Student: The target is a DUF2007 domain-containing protein from Paenibacillus, with this sequence: MFKDRDKAIVRFSGEKEALRAVSSLLVDREVDFVFHKDKGGYLRTIDMLERKAWIALHKELAEKHPALEIKLW

The starting minibinder is: DEEFYIGFFRKVLRELESGDLDQVKSYIIELVDKADDDLGREIAKAFIRKLMRVVKRLINEDNSKELRELYRFLKKKLEKLEQ

Folding the sequences together gives this model.
């Protein structure tokens, strides 16, 4: 599944501050997403992001939010 | 799937560019209605602030009554979220 694509739906989970930072960045980059409030909350992109794009997002955020988790669909 | 909050900025921008301002307002109403926790409110505020900047730019290019009304609507919703 993950081998077949350079693009993925990306899910972000972590602390409240981390998710706020992710949401601000996604809005600024005009990436559409869904925020699910259940289970402590997580953000899921609606658009598939290219591999370079989600790697860059995670890299930028991981310095300040090391507990931020990223999962690919 | 039950309690979610949607950042549809590109979709809303397309509706704004097509002139379907009622659809833009409908998206914002839903966004604000779903924003009932701290993080959801912060997401909604960031979204509305960005959209207000785009609408302001459009007003400077074509000062239509409908765009001015939309800007005031957005400002009102943002103020409600900041309470």
């Amino acid at each position: 599944m993950f081998k077949d694509r350079d693009k993925a739906i990306v899910r972000f989970s972590g602390e409240k501050e981390a998710l706020r930072a992710v949401s601000s960045l996604l809005v600024d980059r005009e990436v559409d997403f869904v925020f699910h409030k259940d289970k402590g909350g997580y953000l899921r992109t609606i658009d598939m992001l290219e591999r370079k794009a989600w790697i860059a997002l995670h890299k930028e955020l991981a310095e300040k939010h090391p507990a931020l988790e990223i999962k690919l669909w | 799937d039950e309690e979610f909050y949607i950042g549809f900025f590109r979709k809303v921008l397309r509706e704004l560019e097509s002139g379907d301002l009622d659809q833009v307002k409908s998206y914002i109403i839903e966004l604000v209605d779903k924003a009932d926790d701290d993080l959801g409110r912060e997401i909604a505020k960031a979204f509305i602030r960005k959209l207000m900047r785009v609408v302001k730019r459009l007003i400077n290019e074509d000062n239509s009554k409908e765009l001015r009304e939309l800007y005031r609507f957005l400002k009102k919703k943002l103020e409600k979220l900041e309470q």

Where do they meet?

Tutor: The site spans a target helix bearing Lys16, Leu19, Arg20, Ser23, Val27 and Asp28, a loop with Glu30 and Asp32, and a strand from Phe33 to His36, followed by Lys37 and Asp38. The binder's strand pairs with the target's, its third helix lies against the target helix, and its first helix meets the loop. All structures and binding effects here are model predictions, not experimental findings.

Student: In the first trial, is the binder swap Gly7 to Leu an upgrade over the parent sequence, meaning the best design so far?

Tutor: No, it's predicted to be a sideways move. Leucine keeps the strand's backbone hydrogen bond to target Phe33 and adds packing against that residue, without evident benefit. Gly7 stays.

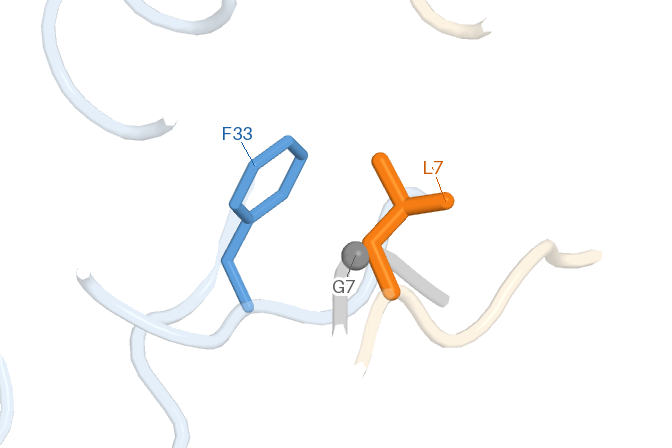
Gly7 to Leu beside target Phe33, with the old residue gray, the new one orange and target residues blue. The close-ups each come from a single predicted structure, whose polar contacts are dashed; only those that persist from model to model count as bonds in the text.

Student: What's the likely effect of Phe4 to Met with Lys50 to Phe?

Tutor: Likely a loss in binding, with no reliable pose. Phe4 rests on target Phe35, while Lys50 forms salt bridges with target Asp28 and Glu30. A phenyl ring cannot replace those charge pairs, though either swap could be responsible.

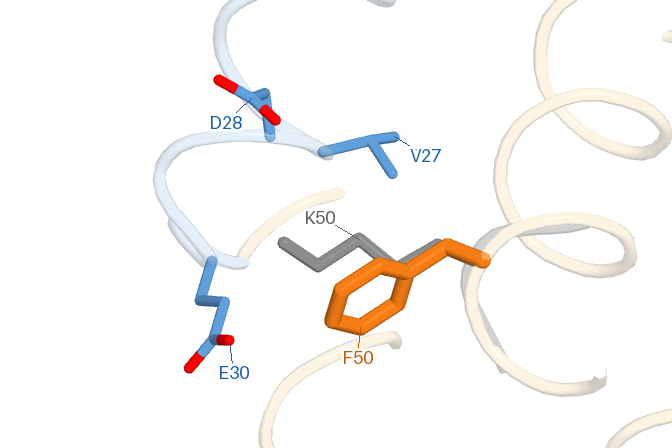
Lys50 to Phe, overlaid on the earlier pose, near target Val27, Asp28 and Glu30.

Student: Can Leu39 to Ala be regarded as beneficial for engaging the target?

Tutor: No, it's predicted to be detrimental, and the pose becomes uncertain. Leu39, in the third helix, fits against target Leu19, Arg20 and Phe35. Alanine is probably too short to fill that space.

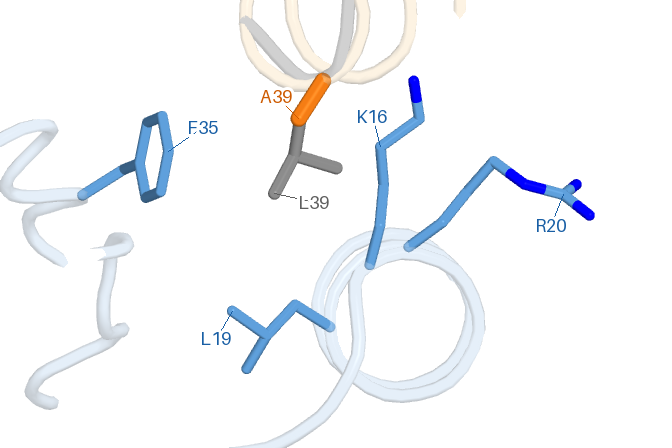
Leu39 to Ala, overlaid on the earlier pose, with target Lys16, Leu19, Arg20 and Phe35.

Student: Does Phe9 to Asn with Phe47 to Glu cost us anything?

Tutor: Yes, predicted binding is lost, and no convincing pose emerges. Phe9 lies against target Glu30, and Phe47 grazes target Val27. Making both polar may remove useful hydrophobic surface or unsettle the binder's fold, but their effects can't be separated.

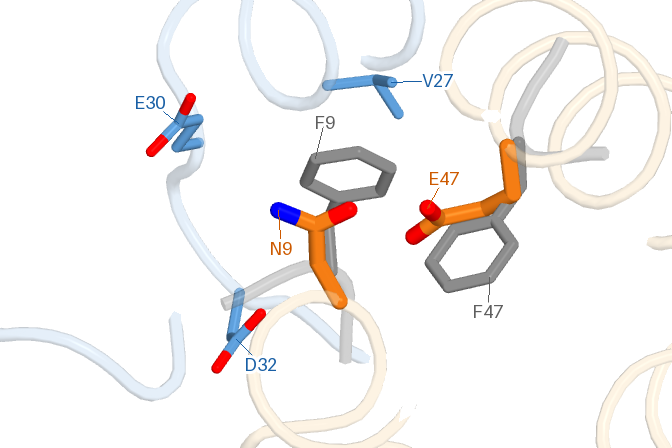
Phe9 to Asn and Phe47 to Glu near target Val27, Glu30 and Asp32.

Student: Is Phe9 to Met something I'd regret ordering?

Tutor: No, it improves predicted binding and joins the parent sequence. Methionine keeps the packing on target Glu30 and the hydrogen bond from its backbone to target Asp32. Binder Leu13 now reaches Glu30 too, so a flexible hydrophobic side chain may let the first helix settle better than a rigid ring does.

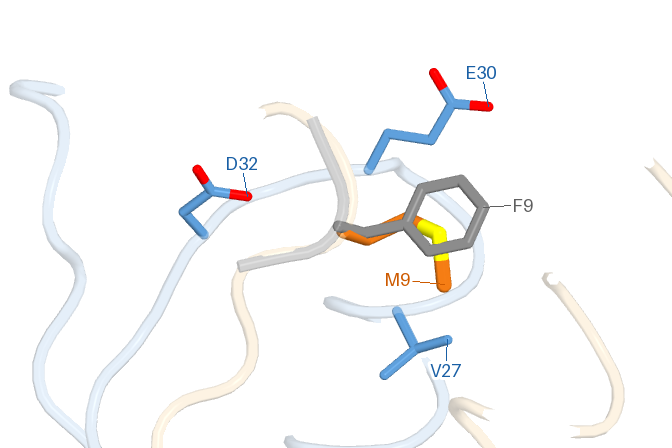
Phe9 to Met beside target Val27, Glu30 and Asp32.

Student: What would you expect from Gly40 to Ser?

Tutor: Expect much stronger binding, and Ser40 is carried forward. Glycine has no steady target contact, and serine only brushes target Phe35 and Lys37, which hardly explains so large a gain. Replacing a flexible glycine may steady the third helix.

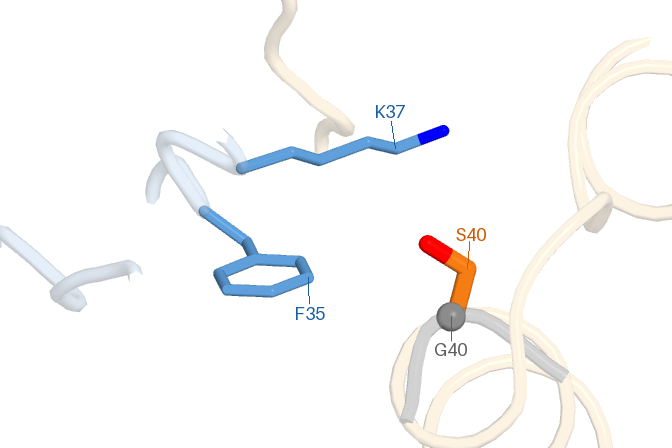
Gly40 to Ser near target Phe35 and Lys37.

Student: Is Ile43 to Leu an upgrade?

Tutor: No, it's a predicted downgrade. Ile43, also in the third helix, sits against target Ser23, Phe33 and Phe35. Leucine trades Phe33 for Arg20, and binder Met9 and Lys50 both lose their packing on target Glu30. Isoleucine's branching close to the backbone seems to fit this hydrophobic patch better.

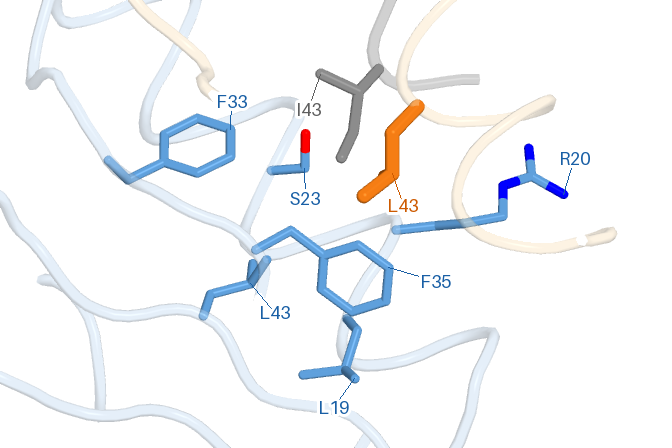
Ile43 to Leu among target Leu19, Arg20, Ser23, Phe33, Phe35 and Leu43.

Student: What's the likely effect of Phe8 to Tyr with Lys11 to Tyr?

Tutor: Likely no real change, so neither is kept. Tyr8 still lies on target Asp32 but loses phenylalanine's contact with target Ile46. Position 11 only skims Asp32 with either side chain.

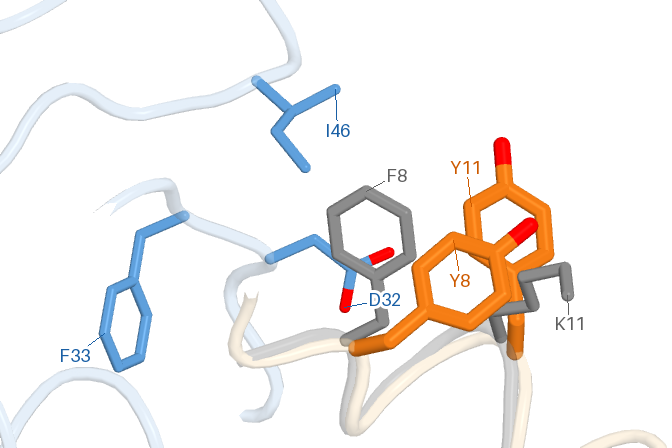
Phe8 to Tyr and Lys11 to Tyr near target Asp32, Phe33 and Ile46.

Student: Would Glu42 to Asp with Lys50 to Gln be beneficial?

Tutor: No, the pair is predicted to be detrimental. Asp42 adds a salt bridge to the existing packing on target Arg20. Gln50, however, has a hydrogen bond to target Glu30 in place of lysine's salt bridge, and loses the hydrogen bond to the backbone of target Asp28. Removing a positive charge beside these acids is a plausible cause, though the trial doesn't isolate it.

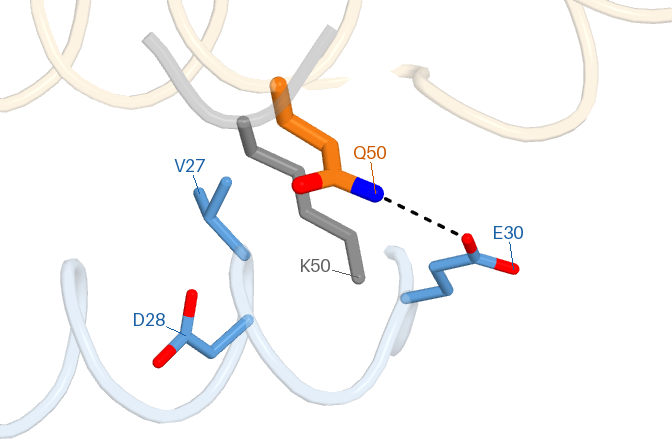
Lys50 to Gln beside target Val27, Asp28 and Glu30.

Student: Does Ile6 to Pro with Gly7 to Phe cost any binding?

Tutor: No, it gains predicted binding, and both enter the parent sequence. Phe7 keeps the backbone bond to target Phe33 and packs against both Phe33 and Phe35, a natural aromatic match. Pro6 only lightly touches target Phe33 and Val34. Meanwhile binder Phe8, Leu39 and Ser40 gain packing on target Val34, Lys16 and Phe35, respectively. This trial alone can't divide the credit.

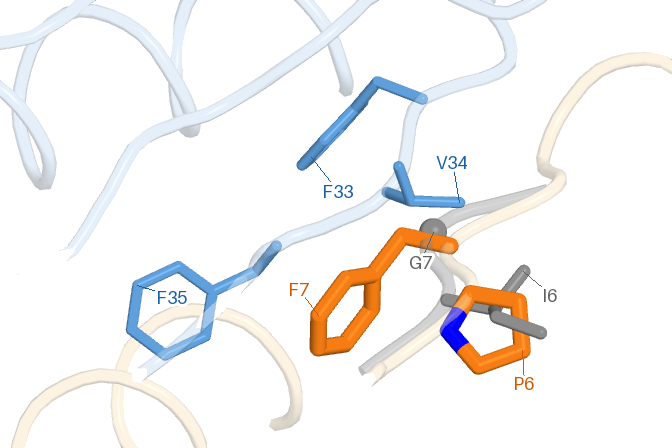
Ile6 to Pro and Gly7 to Phe along target Phe33, Val34 and Phe35.

Student: Would I regret ordering Ile29 to Lys?

Tutor: Not really; predicted binding is unchanged. This position in the second helix makes no lasting target contact with either residue. Ile29 stays.

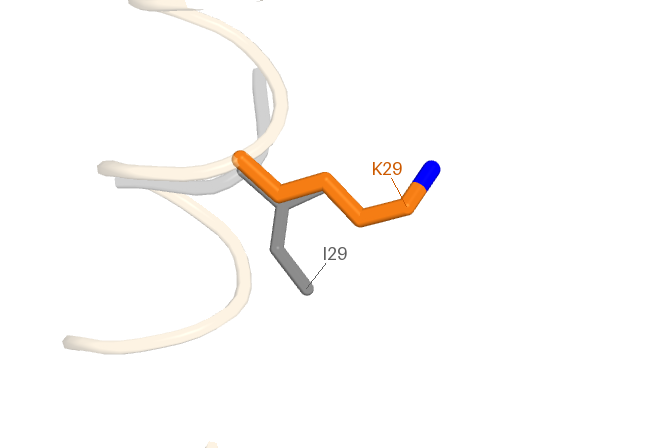
Ile29 to Lys, with no target residue close enough to draw.

Student: What would you expect if Met9 went back to Phe?

Tutor: Expect weaker binding, likely. Position 9 retains its contacts with target Glu30 and Asp32, but binder Leu13 comes off Glu30. That mirrors the earlier trial and supports the idea that the ring hinders its neighbor's approach.

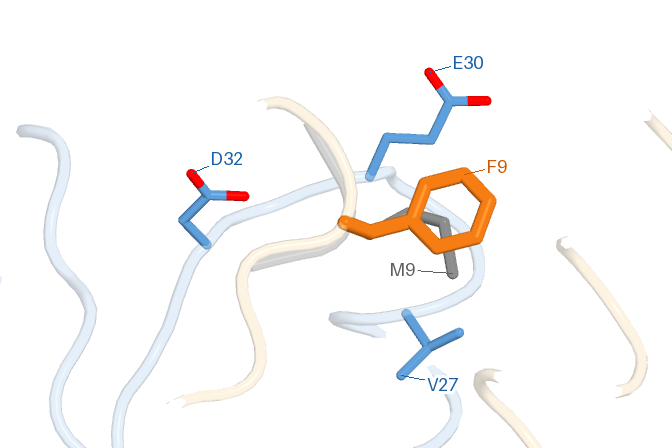
Met9 to Phe beside target Val27, Glu30 and Asp32.

Student: Is Tyr5 to Ile an upgrade?

Tutor: No, it's a sideways move in the predictions, so Tyr5 stays. Isoleucine loses the packing on target Phe35 but keeps the backbone hydrogen bond to it and the contact with target Lys37. Strand pairing may matter more here than the ring.

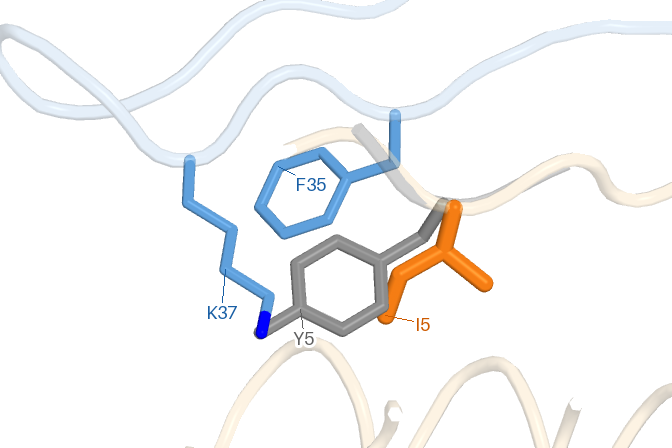
Tyr5 to Ile beside target Phe35 and Lys37.

Student: What's the likely effect of Met9 to Phe together with Glu42 to Asp?

Tutor: Likely a loss in binding. Binder Leu13 again leaves target Glu30, and Asp42 again forms a salt bridge with target Arg20. Phe9 is unfavorable by itself, so all we learn about Asp42 is that it doesn't make up for that.

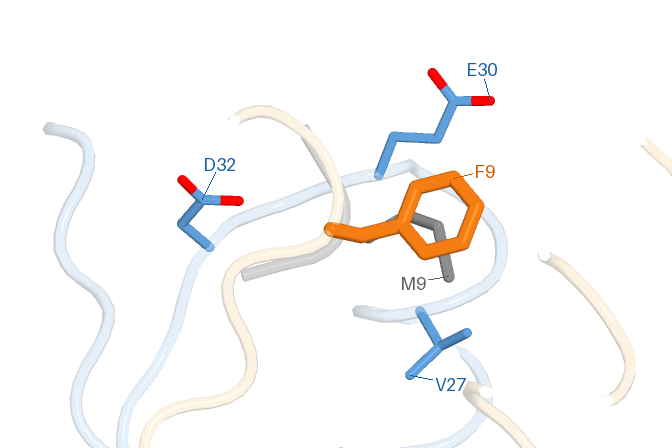
Met9 to Phe, from the paired swap, near target Val27, Glu30 and Asp32.

Student: Can Asp36 to Val be regarded as beneficial?

Tutor: No, it's predicted to be severely detrimental, leaving no dependable pose. Asp36, in the loop before the third helix, forms a salt bridge with target Lys37. Valine cannot supply that charge, and it may also suit the loop's shape poorly.

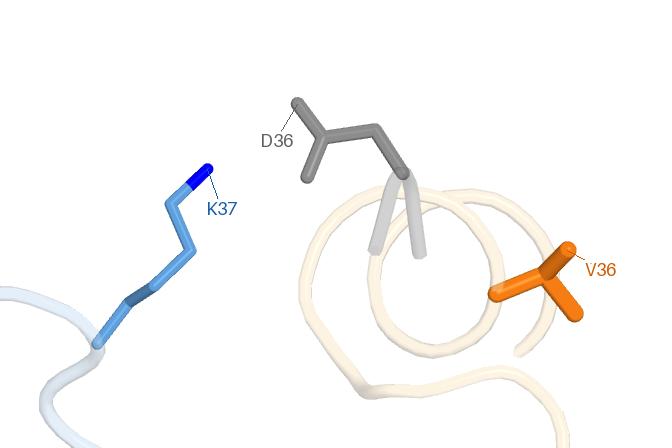
Asp36 to Val, overlaid on the earlier pose, beside target Lys37.

Student: Does returning Pro6 to Ile cost us anything?

Tutor: Yes, some predicted binding is lost. Isoleucine itself packs against target Val34, but binder Phe8 loses Val34 and binder Leu39 loses target Lys16. So proline does contribute when Phe7 is present, perhaps by holding the backbone in a shape that positions other side chains.

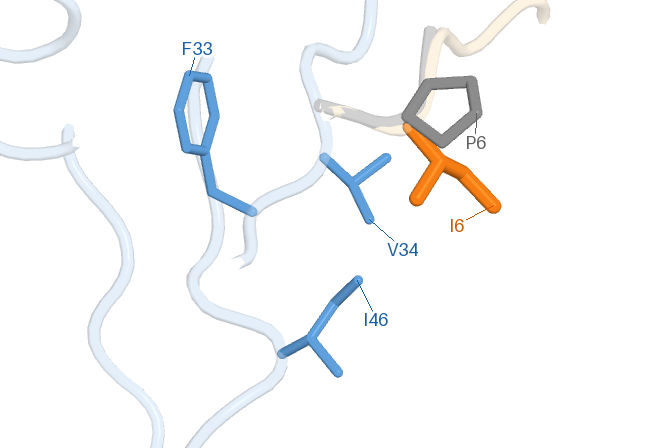
Pro6 to Ile near target Phe33, Val34 and Ile46.

Student: Is Leu13 to Lys one I'd regret?

Tutor: Not really; binding is predicted to stay level, and Leu13 remains. Lysine keeps the packing on target Glu30 and adds a salt bridge to it. The cost of stripping water from the charges may offset their attraction.

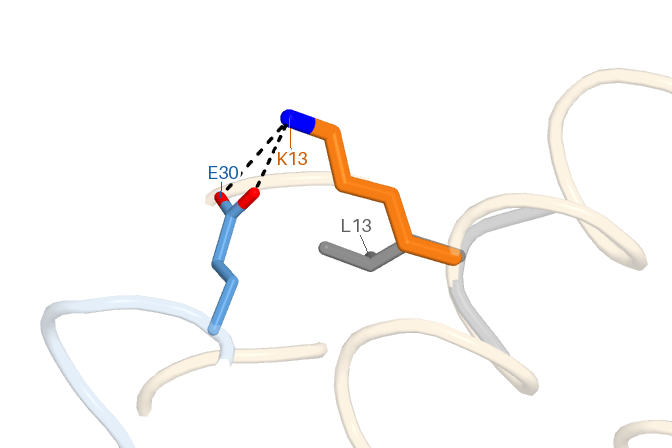
Leu13 to Lys beside target Glu30.

Student: What would you expect from Glu3 to Asp?

Tutor: Expect roughly unchanged binding, so Glu3 stays. Just ahead of the binder's strand, either acid makes a backbone hydrogen bond with target Lys37 and sits near the like charge of target Asp38. Aspartate loses the packing on Lys37, and binder Asp38 and Leu39 let go of target Lys16, with little apparent consequence.

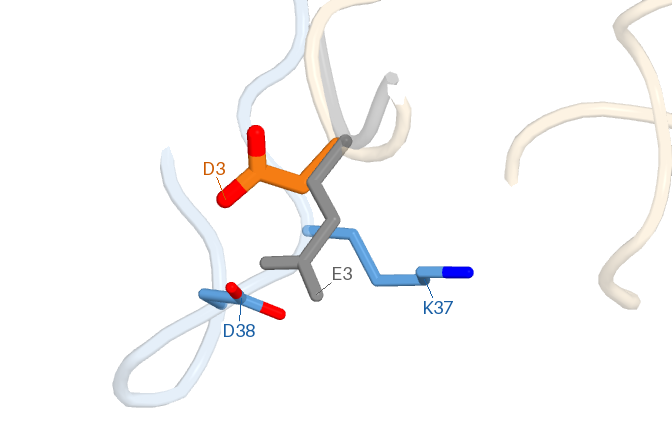
Glu3 to Asp near target Lys37 and Asp38.

Student: And is Glu3 to Ala an upgrade?

Tutor: No, it's a predicted sideways move and isn't kept. Alanine removes the like-charge pairing with target Asp38, along with the packing there, while retaining the backbone bond and packing with target Lys37. That backbone bond, shared by every residue tried here, may be what matters.

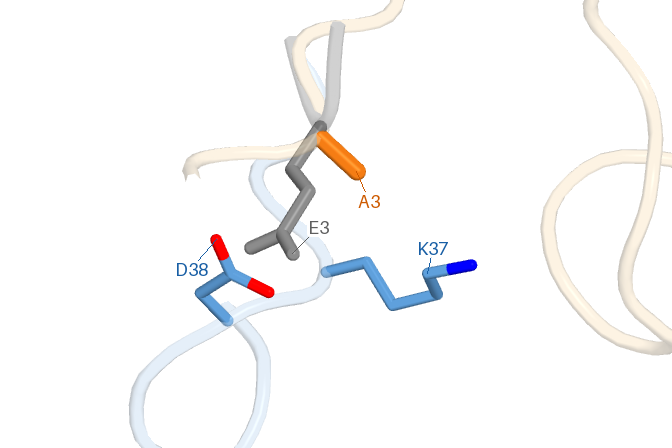
Glu3 to Ala near target Lys37 and Asp38.

Student: Which design comes out best overall?

Tutor: The one carrying Ile6 to Pro, Gly7 to Phe, Phe9 to Met and Gly40 to Ser. It has a confidently modelled interface and is predicted to bind far better than the start: DEEFYPFFMRKVLRELESGDLDQVKSYIIELVDKADDDLSREIAKAFIRKLMRVVKRLINEDNSKELRELYRFLKKKLEKLEQ

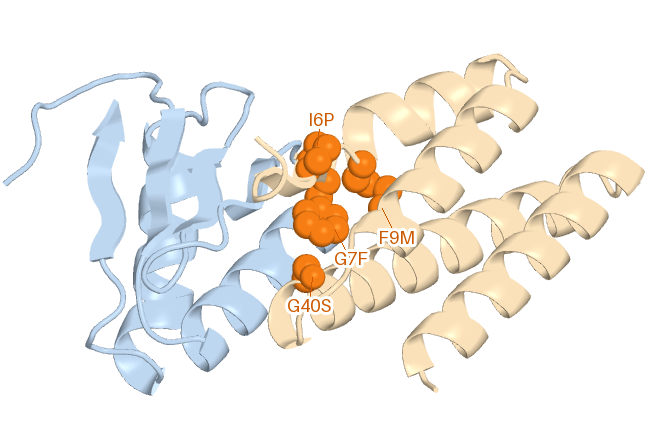
The final complex, with the target pale blue, the binder pale orange and side chains that differ from the start as orange spheres.

Student: So what does this target want from a binder?

Tutor: The predictions favor backbone pairing with target Phe33, Phe35 and Lys37, with hydrophobic side chains covering the two phenylalanines and the adjoining helix. On the binder, that means Phe7 accompanied by Pro6, a full-sized leucine at 39 and isoleucine at 43. They also favor serine over glycine at 40 and flexible methionine at 9, beside target Glu30.

Around that core, they favor an acid at binder position 36 for target Lys37 and probably lysine at 50 for target Asp28 and Glu30, though Lys50 is only ever changed alongside another residue. Binder positions 3, 5, 13 and 29 tolerate the swaps tried. The predictions argue against shrinking Leu39, putting leucine at 43, restoring the ring at 9 or replacing Asp36 with valine, and against assuming that an extra salt bridge will strengthen binding.